A leucine in a surface loop marks the binding site on the target, a DUF2520 domain-containing protein from unclassified Porticoccaceae. A helical minibinder of 67 residues is modelled against this loop and its surroundings. All structures and binding effects described here come from prediction, not measurement.

Target sequence: MSEQMPDQLPAADWPSRSLRLNCVGAGLVGKTLCHLMARHIQLNQVINQSQSSAQQAVDFIGAGRPFGIDSQPLMHLEPADIWMITCPDDLIESVGNKIIQSGRLQPGNIIFHCSGAISSKIFQIPKLADISVASVHPIHSFSDPRSSLESFSGTPCAIEGDPKATKVLDDLFQSIGADLFPIDSESKSLYHASTVMACNYLVSLLELSKMMLSQAGVDHKNHSNPLKGLIEQTLGNYLAGDAQTALTGPISRGDVDTIATHLTALENAPSNWRKVYCSLGNIAADISSKQSLASPQSLQAITKLLNQKDADRKYD

Starting binder: MSDLTPTELFWRLHAGMNPEEQSAAVQALMYGDDEAAAEGIERLRERFGLSDDQVATLAQFAREARA

Predicted starting complex, target first:
Amino acid sequence: MSEQMPDQLPAADWPSRSLRLNCVGAGLVGKTLCHLMARHIQLNQVINQSQSSAQQAVDFIGAGRPFGIDSQPLMHLEPADIWMITCPDDLIESVGNKIIQSGRLQPGNIIFHCSGAISSKIFQIPKLADISVASVHPIHSFSDPRSSLESFSGTPCAIEGDPKATKVLDDLFQSIGADLFPIDSESKSLYHASTVMACNYLVSLLELSKMMLSQAGVDHKNHSNPLKGLIEQTLGNYLAGDAQTALTGPISRGDVDTIATHLTALENAPSNWRKVYCSLGNIAADISSKQSLASPQSLQAITKLLNQKDADRKYD
Amino acid sequence: MSDLTPTELFWRLHAGMNPEEQSAAVQALMYGDDEAAAEGIERLRERFGLSDDQVATLAQFAREARA
Repeated sequence: MSEQMPDQLPAADWPSRSLRLNCVGAGLVGKTLCHLMARHIQLNQVINQSQSSAQQAVDFIGAGRPFGIDSQPLMHLEPADIWMITCPDDLIESVGNKIIQSGRLQPGNIIFHCSGAISSKIFQIPKLADISVASVHPIHSFSDPRSSLESFSGTPCAIEGDPKATKVLDDLFQSIGADLFPIDSESKSLYHASTVMACNYLVSLLELSKMMLSQAGVDHKNHSNPLKGLIEQTLGNYLAGDAQTALTGPISRGDVDTIATHLTALENAPSNWRKVYCSLGNIAADISSKQSLASPQSLQAITKLLNQKDADRKYD
Repeated sequence: MSDLTPTELFWRLHAGMNPEEQSAAVQALMYGDDEAAAEGIERLRERFGLSDDQVATLAQFAREARA
């Protein structure tokens, strides 16, 4: 008589081991995420173009096994539950499709990427494959992997995709301290534009302000940016409250004469300086209308000034 | 394996394959043209001793997966 079947199965249907994860394209983002995740899931293969770069990633992560695409056929990829694609944005489609076409994904598997710009629907999943897709975009700088390990907890992460995938990924990313929020995959371009506005264009705005100070004759010898404290306080006020509580200055007060004086001062500056000033000023006027500090008449006059064409100026 | 859906049949057979067989089967049945799919199904018939009904079920799988 050979082996007898057990009379009872475990009462809980809970798996005794963590989910398995393969990471594809372990650069700065992938190395950081894999290191953080390794104690919460079974990190399996770390897959890069070359064996040496895969090995260097594994050395940093402290877990997983390296796989170089150049050194081994893709049919030798090992099974996993989750496939994390963290290669650069311009490679996500081609690399993801190579992994999918390898035949190594199994029913119920999840494949996801971490781009803020690209929809999870970029993955071409064959009908009947029973593979769920998603995207999780950490709103975080990964320029230094070691400092990223210490700063990742609390990171907002935008998530979108198939419900089966997002449910599992929500749990995984929460386990490493992420603060997930859903986005609509069809609005992902606007989502990404908003992050560019808040981060990249903040740099542009601050640089414009610094150029205006320089043209006004402000000497920076004593300070790298004499507005540093004001900038930090203004950002802090906005983040702790809202636009209505944080907005100050002439538009908040309805000070038409100050706005007119500023526009006159901008007549001899590059035309895009005035365009930025006026575009932001119109947004500030909308905010001011909700503060109830400036009269409606004063805001109407301010808006008229801000929308005045360059050709209407007395410029000779 | 009497009344498996096309999806259930294919993925059950897939689980019994080695890595080279898995890659070839996915490539033939899910990504191939009609000739590649037919050849892939015939390889699976020989490999697993499939009945005529199971072969027809795999043909349905391949048509739907490639649709």

That leucine, Leu128, meets the binder's Trp11, Phe61 and Glu64. The binder's second helix runs along the target's helical residues 100–102 and the loop that follows, also reaching Met75 and Pro126. Each candidate is made from, and compared with, the parent sequence, the best design so far.

## Candidate 1: position 31

Tyr31Phe is predicted to enhance affinity. In the binder's second helix, Tyr31 rests against the target's Gln101 and Pro126. Phenylalanine keeps both contacts and adds Ile100, suggesting that a ring without a hydroxyl suits this partly nonpolar patch. Elsewhere, the binder's His14 loses its hydrogen bond to the backbone of the target's Gly103. Phe31 enters the parent sequence.

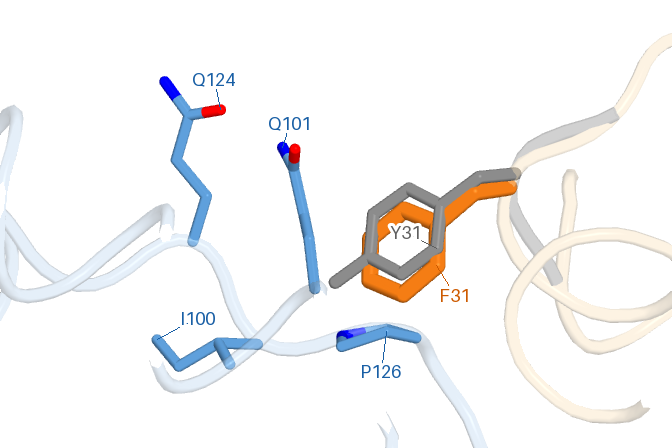
Tyr31Phe beside the target's Ile100, Gln101 and Pro126, with the old side chain gray, the new one orange and target residues blue. Dashes in these pictures mark polar contacts in a single prediction; the description keeps to bonds found in a majority of the models.

## Candidate 2: positions 14, 16, 17 and 51

With His14Tyr, Gly16Arg, Met17Leu and Ser51Thr, the binder's predicted hold tightens greatly. His14, in the first helix, only grazes the target's Gly103 and Gln106, whereas the longer tyrosine hydrogen-bonds to the Gly103 backbone. The other three positions make no lasting target contact before or after. The new bond is a plausible explanation, but its share cannot be separated from the other changes. All four are carried forward.

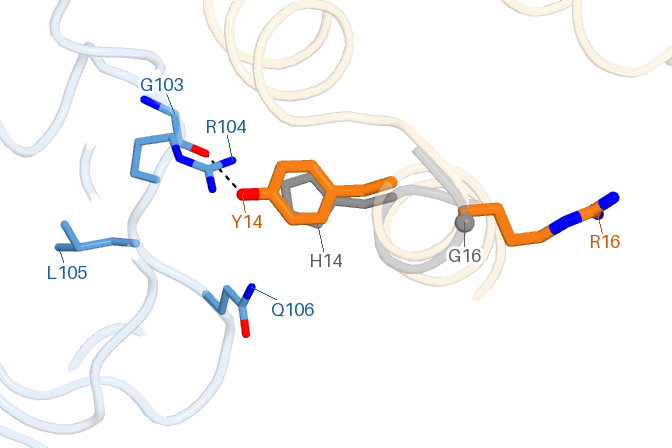
His14Tyr and Gly16Arg, shown with target residues Gly103 through Gln106.

## Candidate 3: positions 7, 20 and 31

The binder with Thr7Asp, Glu20Ala and Phe31Lys is predicted to fall far behind the parent sequence. No reliable bound arrangement emerges. In the parent, Thr7 brushes the target's Leu128, Glu20 leans on Met75, and Phe31 covers Ile100 and Pro126. The changes add charge at two of these spots and shorten the side chain at the other, so any could contribute. None is kept.

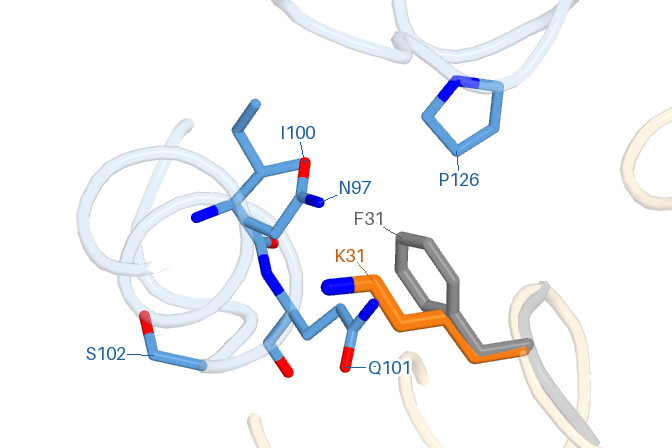
Phe31Lys laid onto the parent's pose, near the target's Ile100, Gln101 and Pro126.

## Candidate 4: position 61

For Phe61Thr, the computed verdict is strongly detrimental. Phe61, in the fourth helix, lies against the target's Leu128, which the small, polar threonine scarcely reaches. Two other contacts disappear, binder Met30 with target Ala129 and binder Phe31 with target Ile100. The ring therefore seems both to cover the leucine and to help seat the second helix. Phe61 stays.

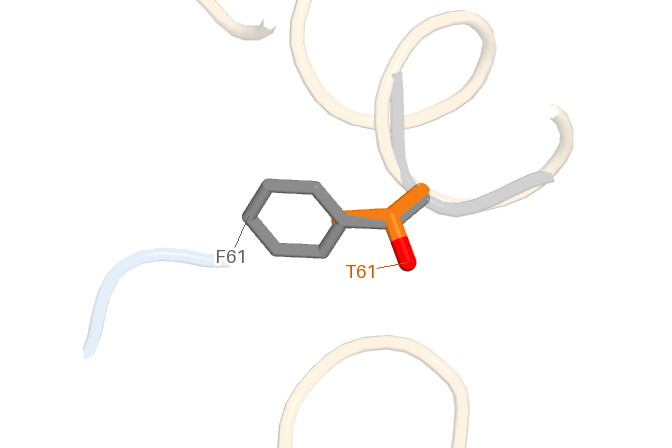
Phe61Thr with the old binder laid onto the new pose, and no target residue close enough to be drawn.

## Candidate 5: position 31

Taken alone, Phe31Lys is expected to bind far less tightly than the parent sequence. Again the complex cannot be modelled with confidence. A flexible, charged side chain is probably a poor substitute for a flat ring against the target's Ile100 and Pro126. This change would suffice to explain candidate 3, leaving the effects of its other two changes unknown. It is discarded.

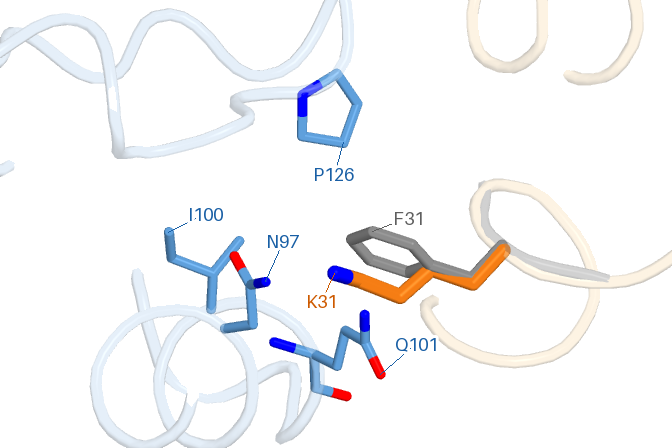
Phe31Lys laid onto the parent's pose, with the target's Asn97, Ile100, Gln101 and Pro126.

## Candidate 6: positions 20, 30 and 64

Together, Glu20Lys, Met30Phe and Glu64Leu lower predicted affinity sharply. Yet each new residue keeps its predecessor's target partners: Met75 for Lys20, Pro126 and Ala129 for Phe30, and Leu128 for Leu64. The contacts do not explain the loss. Reversed charge at 20 or a rigid ring at 30 might matter, but neither is tested alone. The parent sequence stands.

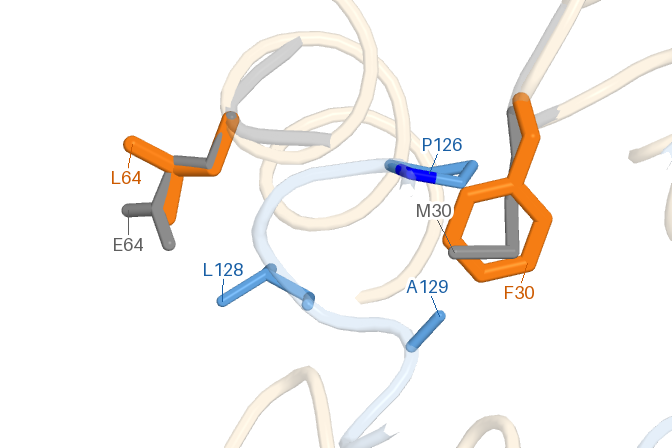
Met30Phe and Glu64Leu near the target's Pro126, Leu128 and Ala129, with the old binder laid onto the new pose.

## Candidate 7: position 14

With Tyr14Trp, the modelled grip on the target loosens considerably. Tryptophan settles against the target's Gln106 but gives up the hydrogen bond to Gly103. Its ring nitrogen can donate such a bond, though not from where the tyrosine hydroxyl sits, so donor placement appears to matter more than ring size. Tyr14 is retained.

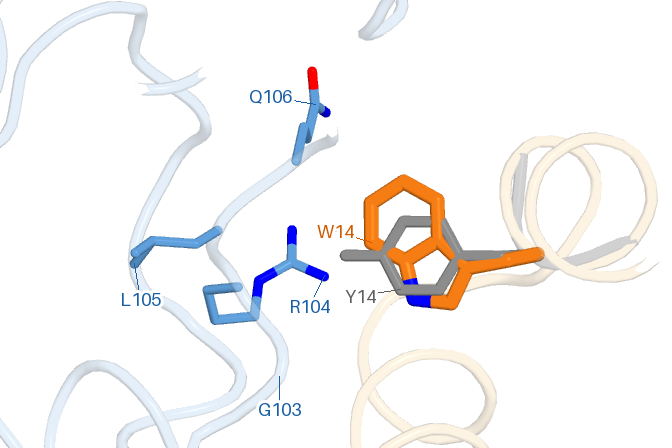
Tyr14Trp alongside the target's Gly103, Arg104, Leu105 and Gln106.

## Candidate 8: positions 14, 23, 31 and 64

The binder carrying Tyr14Arg, Ser23Asp, Phe31Tyr and Glu64Asp is predicted to underperform the parent sequence. It adopts a different pose. Arg14 hydrogen-bonds to the target backbone at Gly103 and now Leu105. The binder's Ser23 touches Met75 and bonds to the Ser102 backbone, but Asp23 instead forms a salt bridge with the target's Arg104.

Tyr31 leaves the Ile100 patch for the target's Leu74, Met75 and Ser102 backbone, and the shorter Asp64 loses Leu128. The new polar bonds apparently do not repay the lost packing. All four changes are dropped.

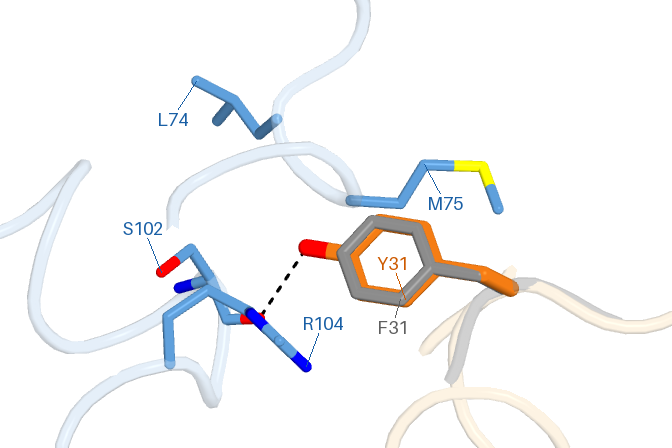
Phe31Tyr with the target's Leu74, Met75, Ser102 and Arg104, the old binder laid onto the new pose.

## Candidate 9: position 14

Tyr14Gln is computed to be detrimental. Glutamine makes only glancing contact with the target's Gly103 and Gln106, and the backbone hydrogen bond is gone. The binder's Pro19 also parts from the target's Arg104. The shorter, more flexible side chain probably cannot hold its donor where tyrosine does. The parent sequence keeps Tyr14.

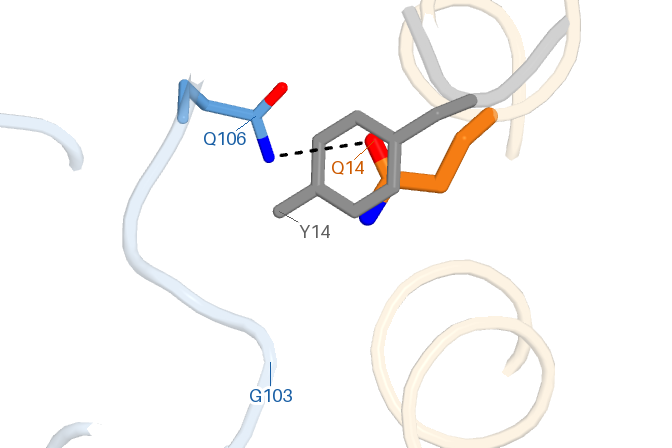
Tyr14Gln near the target's Gly103 and Gln106, with the old binder laid onto the new pose.

## Candidate 10: position 31

On its own, Phe31Tyr is expected to bind less tightly than the parent sequence. The ring still meets the target's Gln101 and Pro126 but loses Ile100. This mirrors candidate 1, and suggests that the hydroxyl keeps the ring from settling against the isoleucine. Phe31 remains.

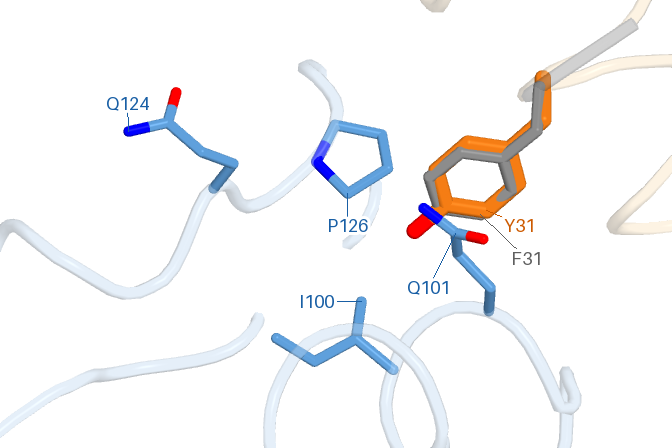
Phe31Tyr among the target's Ile100, Gln101, Gln124 and Pro126.

## Candidate 11: positions 14, 23, 61 and 64

The combination of Tyr14Glu, Ser23Phe, Phe61Leu and Glu64Ile greatly lowers predicted affinity. No dependable pose results. Neither a glutamate carboxylate nor a phenyl ring can donate a hydrogen bond, so the parent's links to the target backbone at Gly103 and Ser102 are presumably forfeited. Both side chains facing the target's Leu128 change too, and the blame cannot be apportioned. The set is discarded.

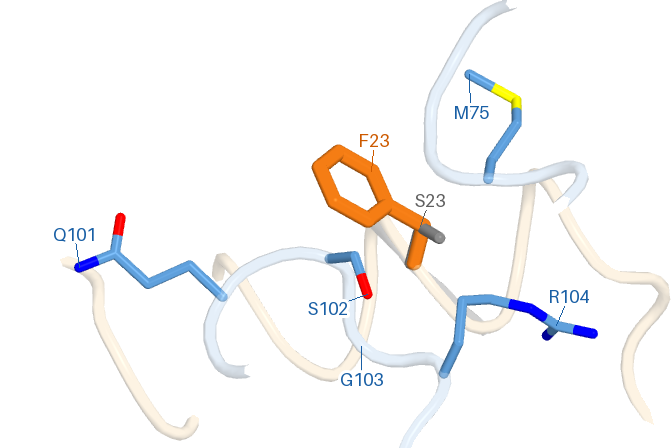
Ser23Phe laid onto the parent's pose, near the target's Met75, Ser102 and Gly103.

## Candidate 12: positions 18, 64 and 67

With Asn18Thr, Glu64Ile and Ala67Ser, the predicted hold tightens. Isoleucine takes over glutamate's contact with the target's Leu128, offering it a nonpolar partner. At the binder's C-terminus, Ser67 hydrogen-bonds to the target's Lys127, where alanine makes no lasting contact. Loop position 18 has no steady partner either way. Both interface changes are plausible contributors, though neither is isolated. All three join the parent sequence.

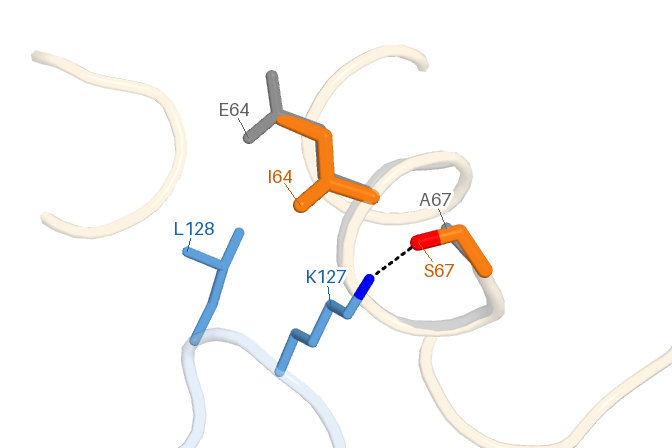
Glu64Ile and Ala67Ser beside the target's Lys127 and Leu128.

## Candidate 13: positions 20, 26 and 67

The binder with Glu20Gln, Val26Ile and Ser67His is modelled as much weaker than the parent sequence. Gln20 still touches the target's Met75, and Ile26 still lies against Gly103. His67 loses the hydrogen bond to Lys127, although the binder's Ile64 gains contact with that lysine. The missing bond, the lost charge at 20 or extra bulk against the glycine could each contribute. None is carried forward.

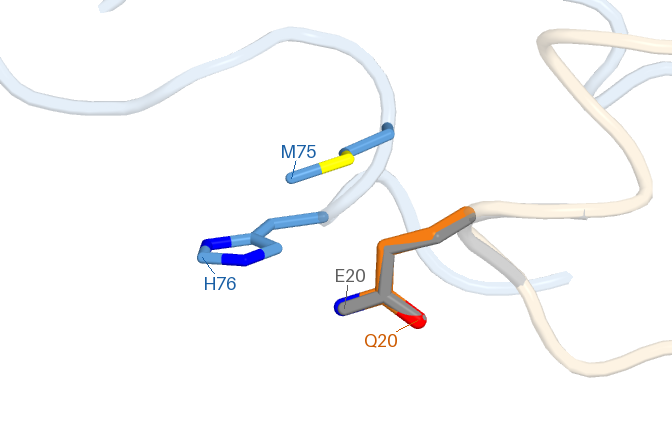
Glu20Gln near the target's Met75 and His76, with the old binder laid onto the new pose.

## Candidate 14: position 11

For Trp11Phe, the predicted effect is severely detrimental. Both rings, projecting from the first helix, contact the target's Pro107 and Ala129. Only tryptophan has a ring NH, however, and its hydrogen bond to the Leu128 backbone vanishes with it. That bond, perhaps with the larger ring surface, likely accounts for the difference. Trp11 stays.

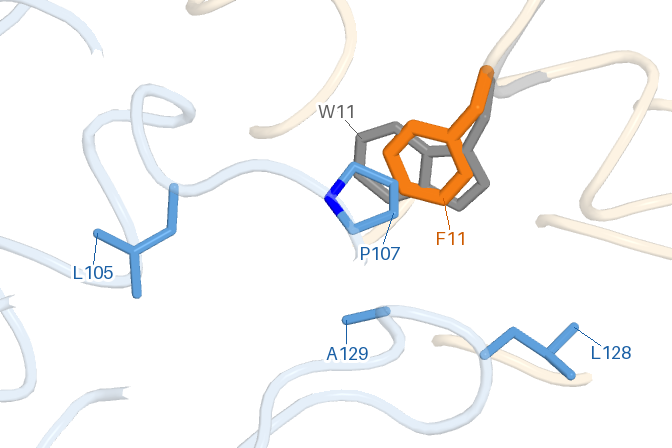
Trp11Phe with the target's Leu105, Pro107, Leu128 and Ala129.

## Candidate 15: position 31

Made alone in the updated parent sequence, Phe31Tyr is expected to bind less tightly. Again the ring keeps the target's Gln101 and Pro126 but loses Ile100. New contacts appear at the target's N-terminus: the binder's Leu9 and Arg12 touch Met5, and its Arg16 hydrogen-bonds to the Gln4 backbone. These apparently do not compensate, and Phe31 is kept.

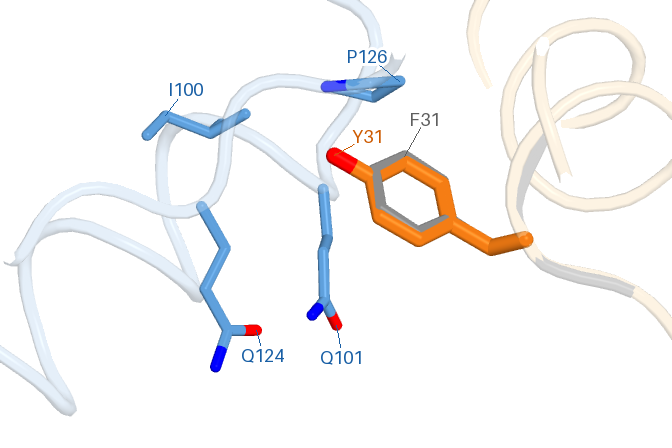
Phe31Tyr near the target's Ile100, Gln101 and Pro126, with the old binder laid onto the new pose.

## What this target wants

The best design is candidate 12. Its interface is modelled with confidence, and it is predicted to bind far better than the starting binder.

Final binder: MSDLTPTELFWRLYARLTPEEQSAAVQALMFGDDEAAAEGIERLRERFGLTDDQVATLAQFARIARS

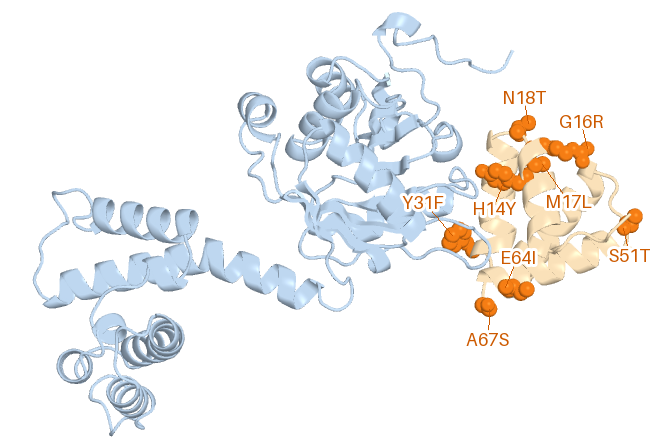
The whole final complex, with the target pale blue, the binder pale orange and side chains that differ from the start as orange spheres.

The predictions favor aromatic residues at four binder positions. Trp11 combines packing with a hydrogen bond to the target's Leu128 backbone, and Tyr14 places a donor at the Gly103 backbone. Phe31 supplies a nonpolar ring for Ile100 and Pro126, and Phe61 covers Leu128. Ile64 beside Leu128 and Ser67 beside Lys127 are favored only as part of a group of changes.

Along the binder's second helix, the best model retains hydrogen bonds from Gln22, Ser23 and Gln27 to the target's Arg104, Ser102 and Gln101, respectively, with packing from Pro19, Glu20, Val26 and Met30. None of these is tested alone.

The predictions disfavor phenylalanine at 11, tryptophan or glutamine at 14, a hydroxyl or positive charge at 31, and a small polar residue at 61. Overall, they favor hydrogen-bond donors that reach the target's exposed backbone, flanked by nonpolar side chains fitted to its leucine, isoleucine and prolines.